Mutating a nanobody against a bacterial uroporphyrin-III C-methyltransferase

The target is a bacterial uroporphyrin-III C-methyltransferase, possibly just one domain of it: MAKRSPRISITRAYAAAKAAAAGEYRVLVDRLWPRGVSKDSLHLDEWRKEIAPTAELRRWFGHREDRWDEFRIRYAAELAEKKDDLKELRSLPAKHHLVLLYGARDEEHNNAVVLRDVLLRRRIRKST

The starting nanobody (VHH) is: QVQLVESGGGLVQAGGSLRLSCGASGTSFIPALMGWYRQASGKQRELVASILSGGSAFYADSVKGRFTISRDNAKNTVYLQMNSLKPEDTAVYYCKAVFITDYDIYLYWGQGTQVTVSS

Predicted starting complex, target first:
């Protein structure tokens, strides 16, 4: 019997205004609530602010693309300290479509991208 | 397996200096990140400084300008030079090493070394 890949997607909070689909488990993974977004519009199952990058790392990154490779390594290193949280999140795709919600405008260079890669055990850094 | 051994802690007067060292043994791989954390009595463990294998360093705001982190990849060793020490720097200092492979992330901690800064 072929094994299915875990179903984890990421979605910008500002684009998540519609009702949750059946089988979704929706987790906000930012430290701060997205400005101007009501609780009703997100249809969250959880807000896991402790899984987000530390405030110091987030400020240092500052949405700078030239810092993306270093941010990925440093945030992955923070996540390595959160094994119980990662174990819980990894258990969700067995019965749900896990949806990671985030606020950043850059859809390719944000914390949810790194978190999904860590949860799926995808390559975090370029080949050395 | 991989072991981290800290050295260099001790008692020092305010305004003084200490140099911490931490060697990683039991592996030929170079950690993607090495760093120092500290935990004062009754407080949570906090980042002090970390450094990537390429040399890029990151410092907590409370230690910028006073502490310098460096590493020697050939020895898998990280150093923390602590200058202008203050009583609030008193804590157990822990070495951290993070290895990142294609498939997983491995985190190791040292046992800690006490730093005590007296006035």
């Amino acid at each position: 019997m072929a094994k299915r890949s875990p179903r984890i997607s990421i979605t910008r909070a500002y684009a998540a205004a519609k009702a949750a689909a059946a089988g979704e488990y929706r987790v906000l993974v930012d430290r701060l609530w997205p400005r101007g977004v009501s609780k009703d519009s997100l249809h969250l199952d959880e807000w896991r602010k402790e899984i987000a990058p530390t405030a110091e790392l987030r400020r240092w990154f500052g949405h700078r693309e030239d810092r993306w490779d270093e941010f990925r390594i440093r945030y992955a290193a923070e996540l390595a300290e959160k094994k119980d949280d990662l174990k819980e999140l990894r258990s969700l795709p067995a019965k749900h479509h896990l949806v990671l919600l985030y606020g950043a405008r850059d859809e390719e260079h944000n914390n949810a991208v790194v978190l999904r890669d860590v949860l799926l055990r995808r390559r975090i850094r370029k080949s050395t | 397996q991989v072991q981290l051994v800290e050295s260099g802690g001790g008692l020092v007067q305010a305004g003084g200096s200490l140099r911490l060292s931490c060697g990683a043994s039991g592996t030929s791989f170079i950690p993607a990140l090495m760093g120092w954390y500290r935990q004062a009595s009754g407080k949570q463990r906090e980042l002090v400084a970390s450094i990537l294998s390429g040399g890029s360093a990151f410092y907590a705001d409370s230690v910028k300008g006073r502490f310098t982190i460096s590493r020697d990849n050939a020895k898998n060793t990280v150093y923390l030079q602590m200058n202008s020490l203050k009583p609030e720097d008193t804590a157990v200092y822990y070495c951290k090493a993070v290895f990142i492979t294609d498939y997983d992330i491995y985190l190791y901690w040292g046992q800690g070394t006490q730093v005590t800064v007296s006035s």

Residues are numbered sequentially along each chain, not by an antibody scheme. All structures here are predicted, and every outcome is computed from their interfaces rather than measured.

The site is a helical surface of the target, including Trp60, Glu70, Ile73, Arg74, Ala76, Ala77, Ala80, Glu81 and Val118, next to a basic loop running from Arg121 to Arg125. The nanobody's CDR2 sits around the target's Glu70 and Arg74, while CDR3 covers the alanines and reaches the loop. Each mutant is compared with its parent, the best design so far.

1. S53Y with S56D, both in CDR2, is predicted to be strongly deleterious. Neither serine nor tyrosine at 53 makes a stable contact. Ser56 hydrogen-bonds to the target's Glu70, whereas Asp56 keeps only the backbone hydrogen bond to the target's Arg74 and presses a negative charge against that glutamate. Trading a hydrogen bond for repulsion is the likely problem.

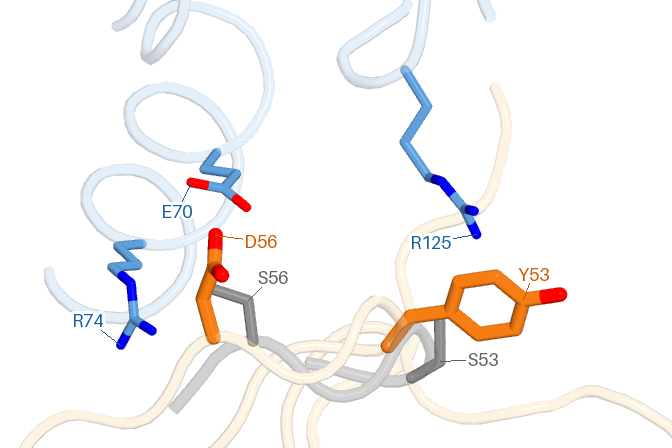
S56D and S53Y with the target's Glu70, Arg74 and Arg125; old side chains are gray, new ones orange and target residues blue. These views use one predicted model apiece and draw its polar contacts as dashes; the text counts only contacts that most of the models share.

2. Combining L52D and F58H in CDR2 is also predicted to be strongly deleterious. In the parent, Leu52 lies against the target's Glu70, Ile73 and Arg74, and Phe58 against its Glu56, Leu57, Trp60 and Arg74. The mutant cannot be placed reliably, so there are no new contacts to read. Making both hydrophobic side chains polar may remove too much packing.

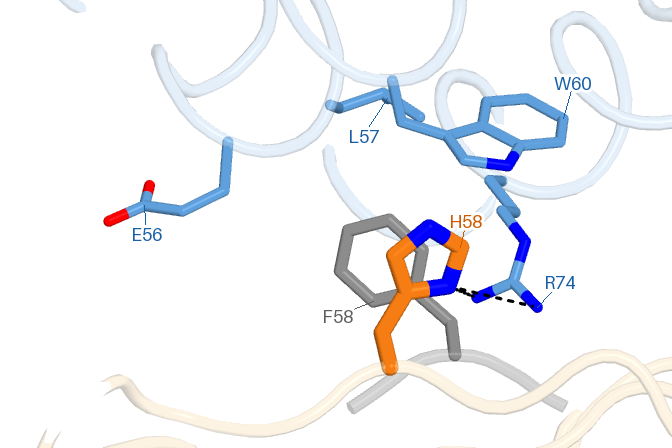
F58H with the target's Glu56, Leu57, Trp60 and Arg74.

3. For S56W in CDR2 plus I105S in CDR3, the prediction is strongly deleterious. Again the binding mode is too uncertain to inspect. Tryptophan is far bulkier than the serine that bonds to the target's Glu70, and serine offers little to the nonpolar patch of target Ala76, Ala80 and Val118 that Ile105 covers. Either could be responsible.

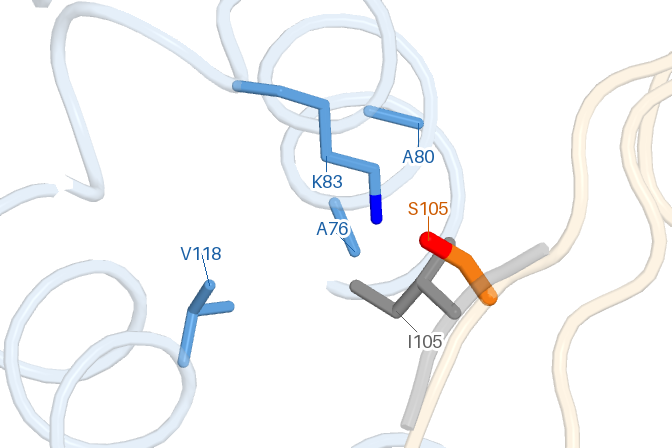
I105S with the target's Ala76, Ala80, Lys83 and Val118.

4. L52F together with Y103I in CDR3 is predicted to be deleterious. Phe52 still meets the target's Glu70 and Ile73 but misses Arg74, so a flat ring may fit here less well than leucine. Ile103 rests on the target's Arg121, which Tyr103 only grazes. However, the nanobody's Asp104 loses its salt bridge to that arginine, and Ile105 leaves the target's Val118.

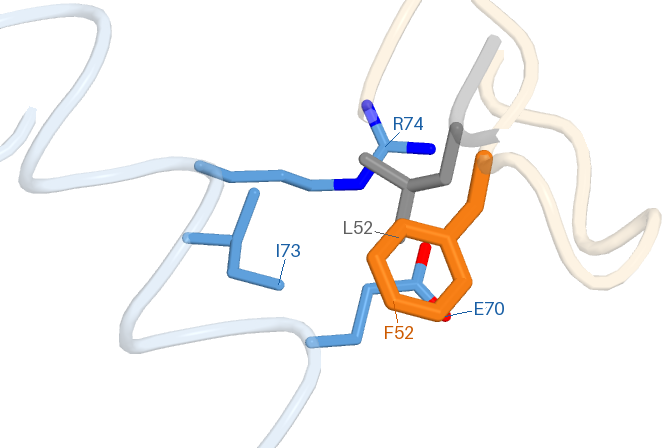
L52F with the target's Glu70, Ile73 and Arg74.

5. The pair F58Y and L107V is predicted to be deleterious. Tyr58 retains only the target's Trp60 from the broad surface that phenylalanine covers. In CDR3, Leu107 contacts the target's Ala80 and Glu81, but the shorter valine reaches just Glu81. Framework Trp109 gains a hydrogen bond to that glutamate, which apparently does not offset the thinner packing and the loss, once more, of the Asp104 salt bridge and Ile105's contact with target Val118.

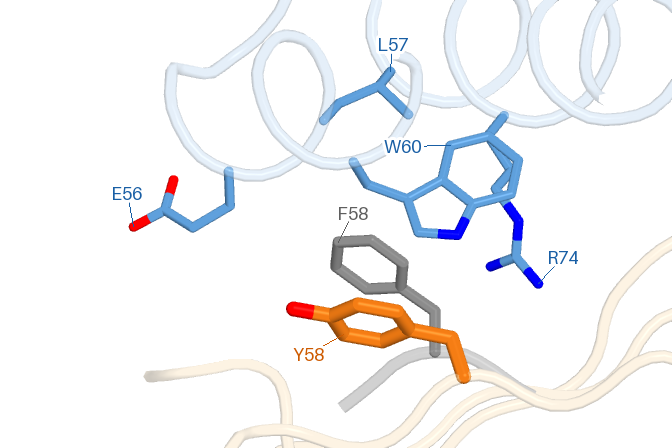
F58Y with the target's Glu56, Leu57, Trp60 and Arg74.

6. Y103T with L107A is predicted to be beneficial, and this mutant becomes the parent. Thr103, like the tyrosine, only brushes the target's Arg121, and Ala107 gives up most of leucine's contact with target Ala80 and Glu81. Trp109 hydrogen-bonds to Glu81 as in mutant 5, but this time the neighboring CDR3 contacts survive. A small residue at 107 may let the indole approach the carboxylate, though the two mutations are not separated.

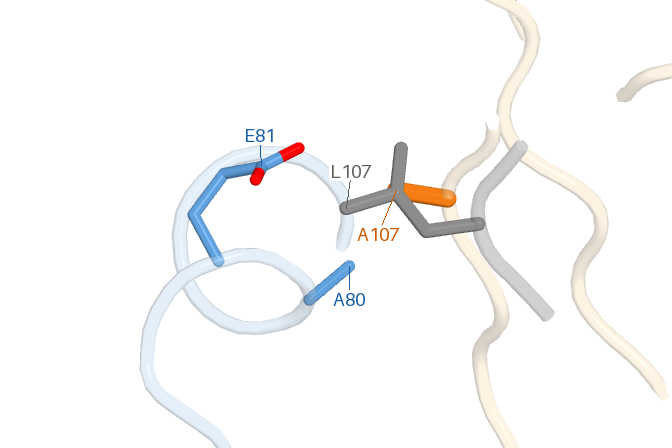
L107A with the target's Ala80 and Glu81.

7. Adding V98M and Y106F, both in CDR3, is predicted to be deleterious. Met98 sits on the target's Ala77 just as valine does, and neither aromatic residue at 106 engages the target consistently. The contacts do not explain this result.

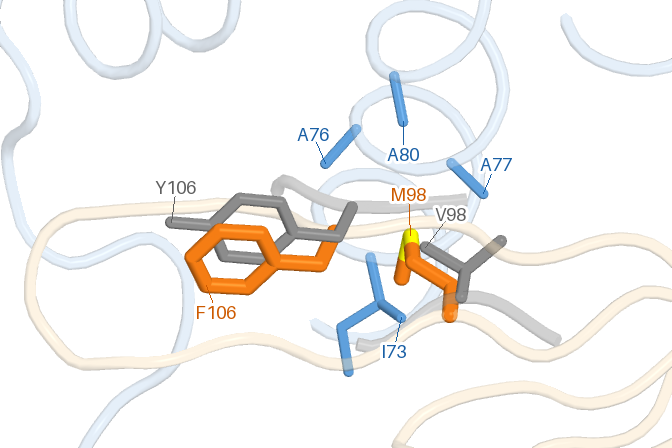
V98M and Y106F with the target's Ile73, Ala76, Ala77 and Ala80.

8. S56R with D102G in CDR3 is predicted to be strongly deleterious. Arg56 replaces serine's hydrogen bond with a salt bridge to the target's Glu70, which looks attractive alone. But Gly102 cannot make aspartate's salt bridge to target Arg123, Asp104 loses target Arg121, and Ile105 loses target Ala80. Glycine may loosen the loop, or arginine may be too large at 56. A new charge pair does not guarantee a better interface.

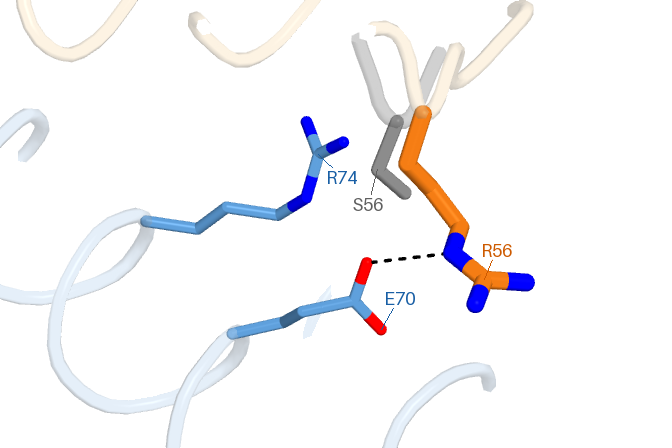
S56R with the target's Glu70 and Arg74.

9. A57P in CDR2 and the reversion T103Y are together predicted to be neutral, so the parent stays. Ala57 skims the target's Arg74, and proline skims both Arg74 and Glu70. Position 103 remains marginal to target Arg121. Unless the two effects cancel, this hints that L107A matters more than Y103T in mutant 6.

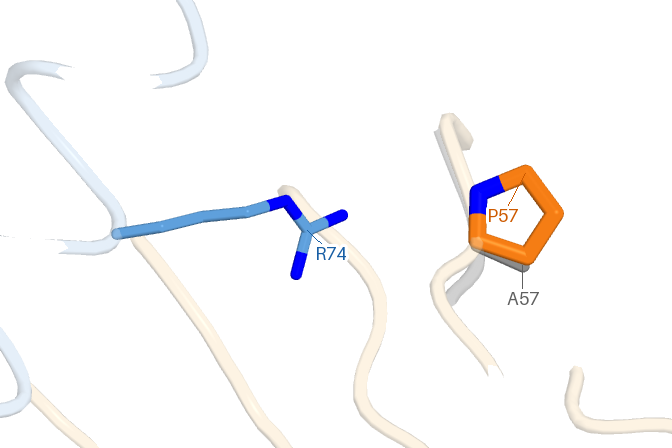
A57P with the target's Arg74.

10. With L52F and A107W, the predicted effect is strongly deleterious. Phe52 again misses the target's Arg74, and now the nanobody's Phe58 loses it too. Trp107 spreads over target Ala80, Glu81 and Lys83, much more than alanine reaches, but Trp109 loses both its hydrogen bond and its packing with Glu81. The added bulk seems to displace a more useful interaction.

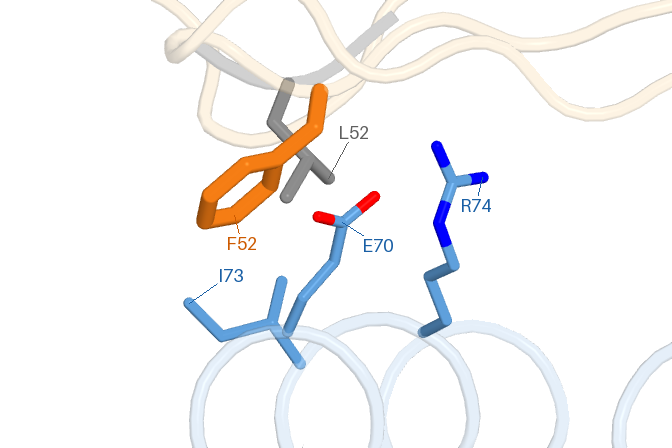
L52F with the target's Glu70, Ile73 and Arg74.

11. D102S plus I105L is predicted to be neutral and is not carried forward. Ser102 gives up the salt bridge to target Arg123 and makes only glancing contact with the basic loop. Leu105 keeps isoleucine's patch of target Ala76, Ala80 and Val118, adds Leu79, and forms a backbone hydrogen bond to Lys83. Either this compensates for the salt bridge, or the salt bridge is worth little.

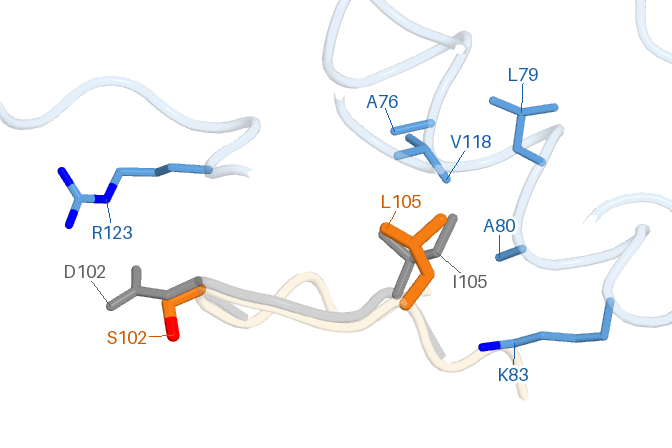
I105L and D102S with the target's Ala76, Leu79, Ala80, Lys83, Val118 and Arg123.

12. L52N with Y106F is predicted to be strongly deleterious. Asn52 hydrogen-bonds to the target's Glu70 but abandons Ile73 and Arg74, while position 106 still has no lasting contact. A polar bond is probably a poor substitute for leucine's nonpolar coverage, although Y106F also appears in mutant 7 and may share the cost.

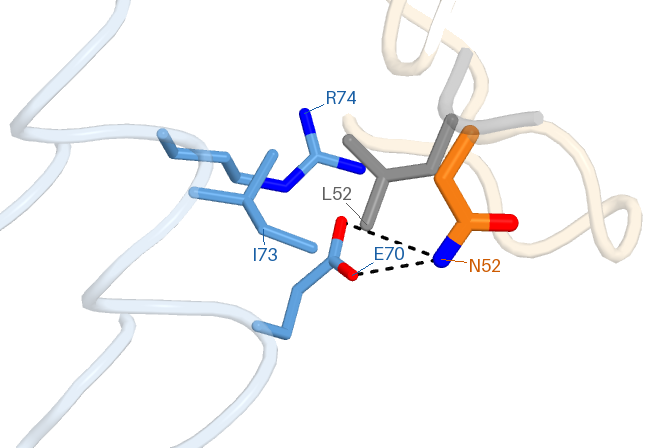
L52N with the target's Glu70, Ile73 and Arg74.

13. Pairing L52D with F58L gives a strongly deleterious prediction. Leu58 preserves phenylalanine's contacts with the target's Trp60 and Arg74, exchanging Glu56 for Leu57. Asp52 loses target Ile73 and Arg74 and puts its carboxylate beside Glu70. That makes L52D the likelier culprit, consistent with mutant 2.

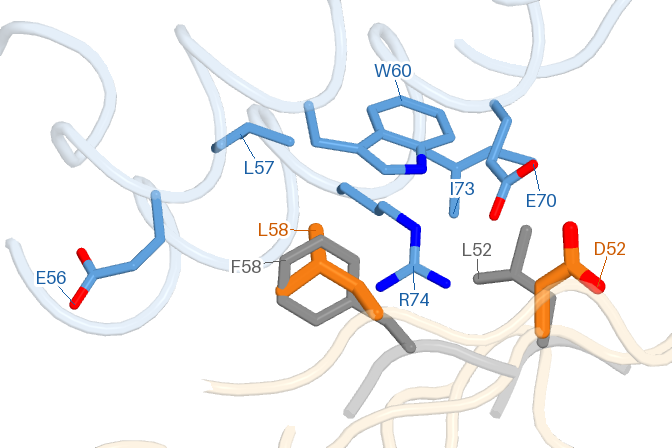
F58L and L52D with the target's Glu56, Leu57, Trp60, Glu70, Ile73 and Arg74.

14. A32S in CDR1 with F58K is predicted to be beneficial, making this the new parent. Position 32 stays peripheral, near the target's Ile73. Lys58 drops the contact with target Glu56 but still lies against Trp60 and Arg74, presumably using its long aliphatic stem. In CDR3, Asp102 exchanges its salt bridge for backbone-to-backbone hydrogen bonds with target Arg123 and Ile124, and Ile105 picks up Ile124. This closer fit to the loop may explain the gain, but the contacts do not show which mutation brings it about.

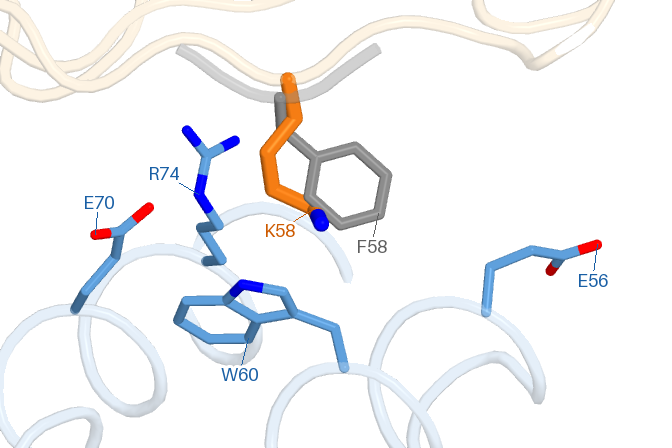
F58K with the target's Glu56, Trp60, Glu70 and Arg74.

15. D102E with I105Y is predicted to be strongly deleterious. Glu102 restores a salt bridge to the target's Arg123 and keeps the backbone bond to it, but loses the one to Ile124. Tyr105 holds target Val118 and Ile124 while leaving Ala76 and Ala80. The nanobody's Ile100 and Thr103 also lose target Arg125 and Arg121, respectively. The large ring may fit the alanine patch poorly and unseat the loop, and the longer acid could contribute.

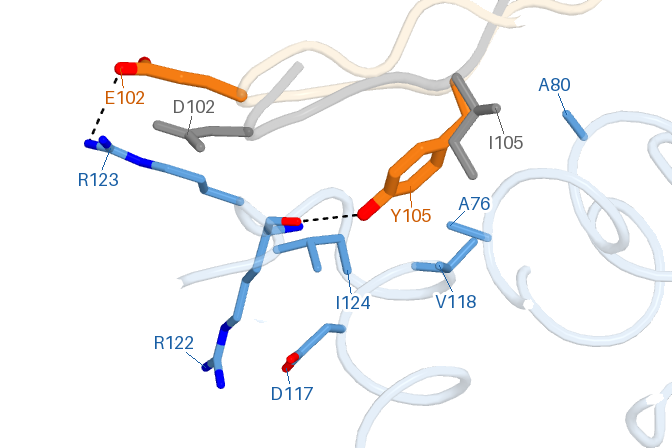
I105Y and D102E with the target's Ala76, Ala80, Asp117, Val118, Arg122, Arg123 and Ile124.

The best design overall is mutant 14, which carries A32S, F58K, Y103T and L107A. It is predicted to improve on the start, and its interface is modelled with confidence: QVQLVESGGGLVQAGGSLRLSCGASGTSFIPSLMGWYRQASGKQRELVASILSGGSAKYADSVKGRFTISRDNAKNTVYLQMNSLKPEDTAVYYCKAVFITDTDIYAYWGQGTQVTVSS

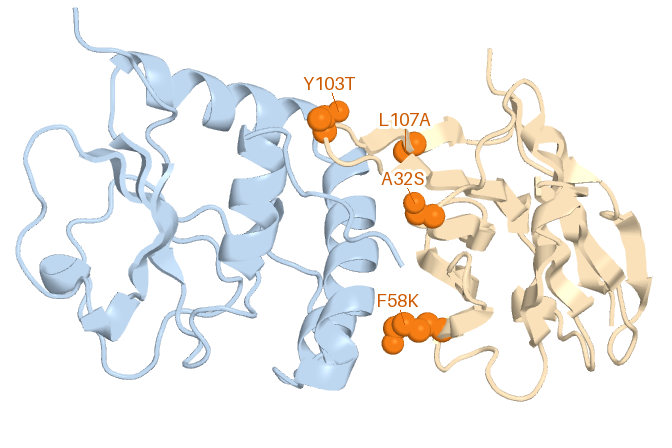
The whole final complex, with the target pale blue, the nanobody pale orange and side chains that differ from the start as orange spheres.

So what does this target want? Every mutant changes two residues, so single-position preferences are inferences. In CDR2, the predictions favor leucine at 52 across the target's Glu70, Ile73 and Arg74, with small hydroxyl residues alongside: Ser56 bonding to Glu70 and Ser50 to Arg74. Position 58 seems to need a side chain that covers both target Trp60 and Arg74, and it need not be aromatic.

In CDR3, the predictions favor aliphatic residues over the target's nonpolar surface: Val98 on Ala77, Ile100 on Ile73 and Ile124, and isoleucine or leucine at 105 on Ala76, Ala80 and Val118. The target's Glu81 is best served by a salt bridge from Lys96 and a hydrogen bond from Trp109, with a small residue at 107. At the basic loop, Asp104's salt bridge to target Arg121 looks worth protecting, while backbone pairing at 102 appears more useful than a salt bridge to Arg123.

The predictions argue against acids beside the target's Glu70, polar or aromatic replacements for Leu52, bulky residues at 56 or 107, and serine or tyrosine at 105.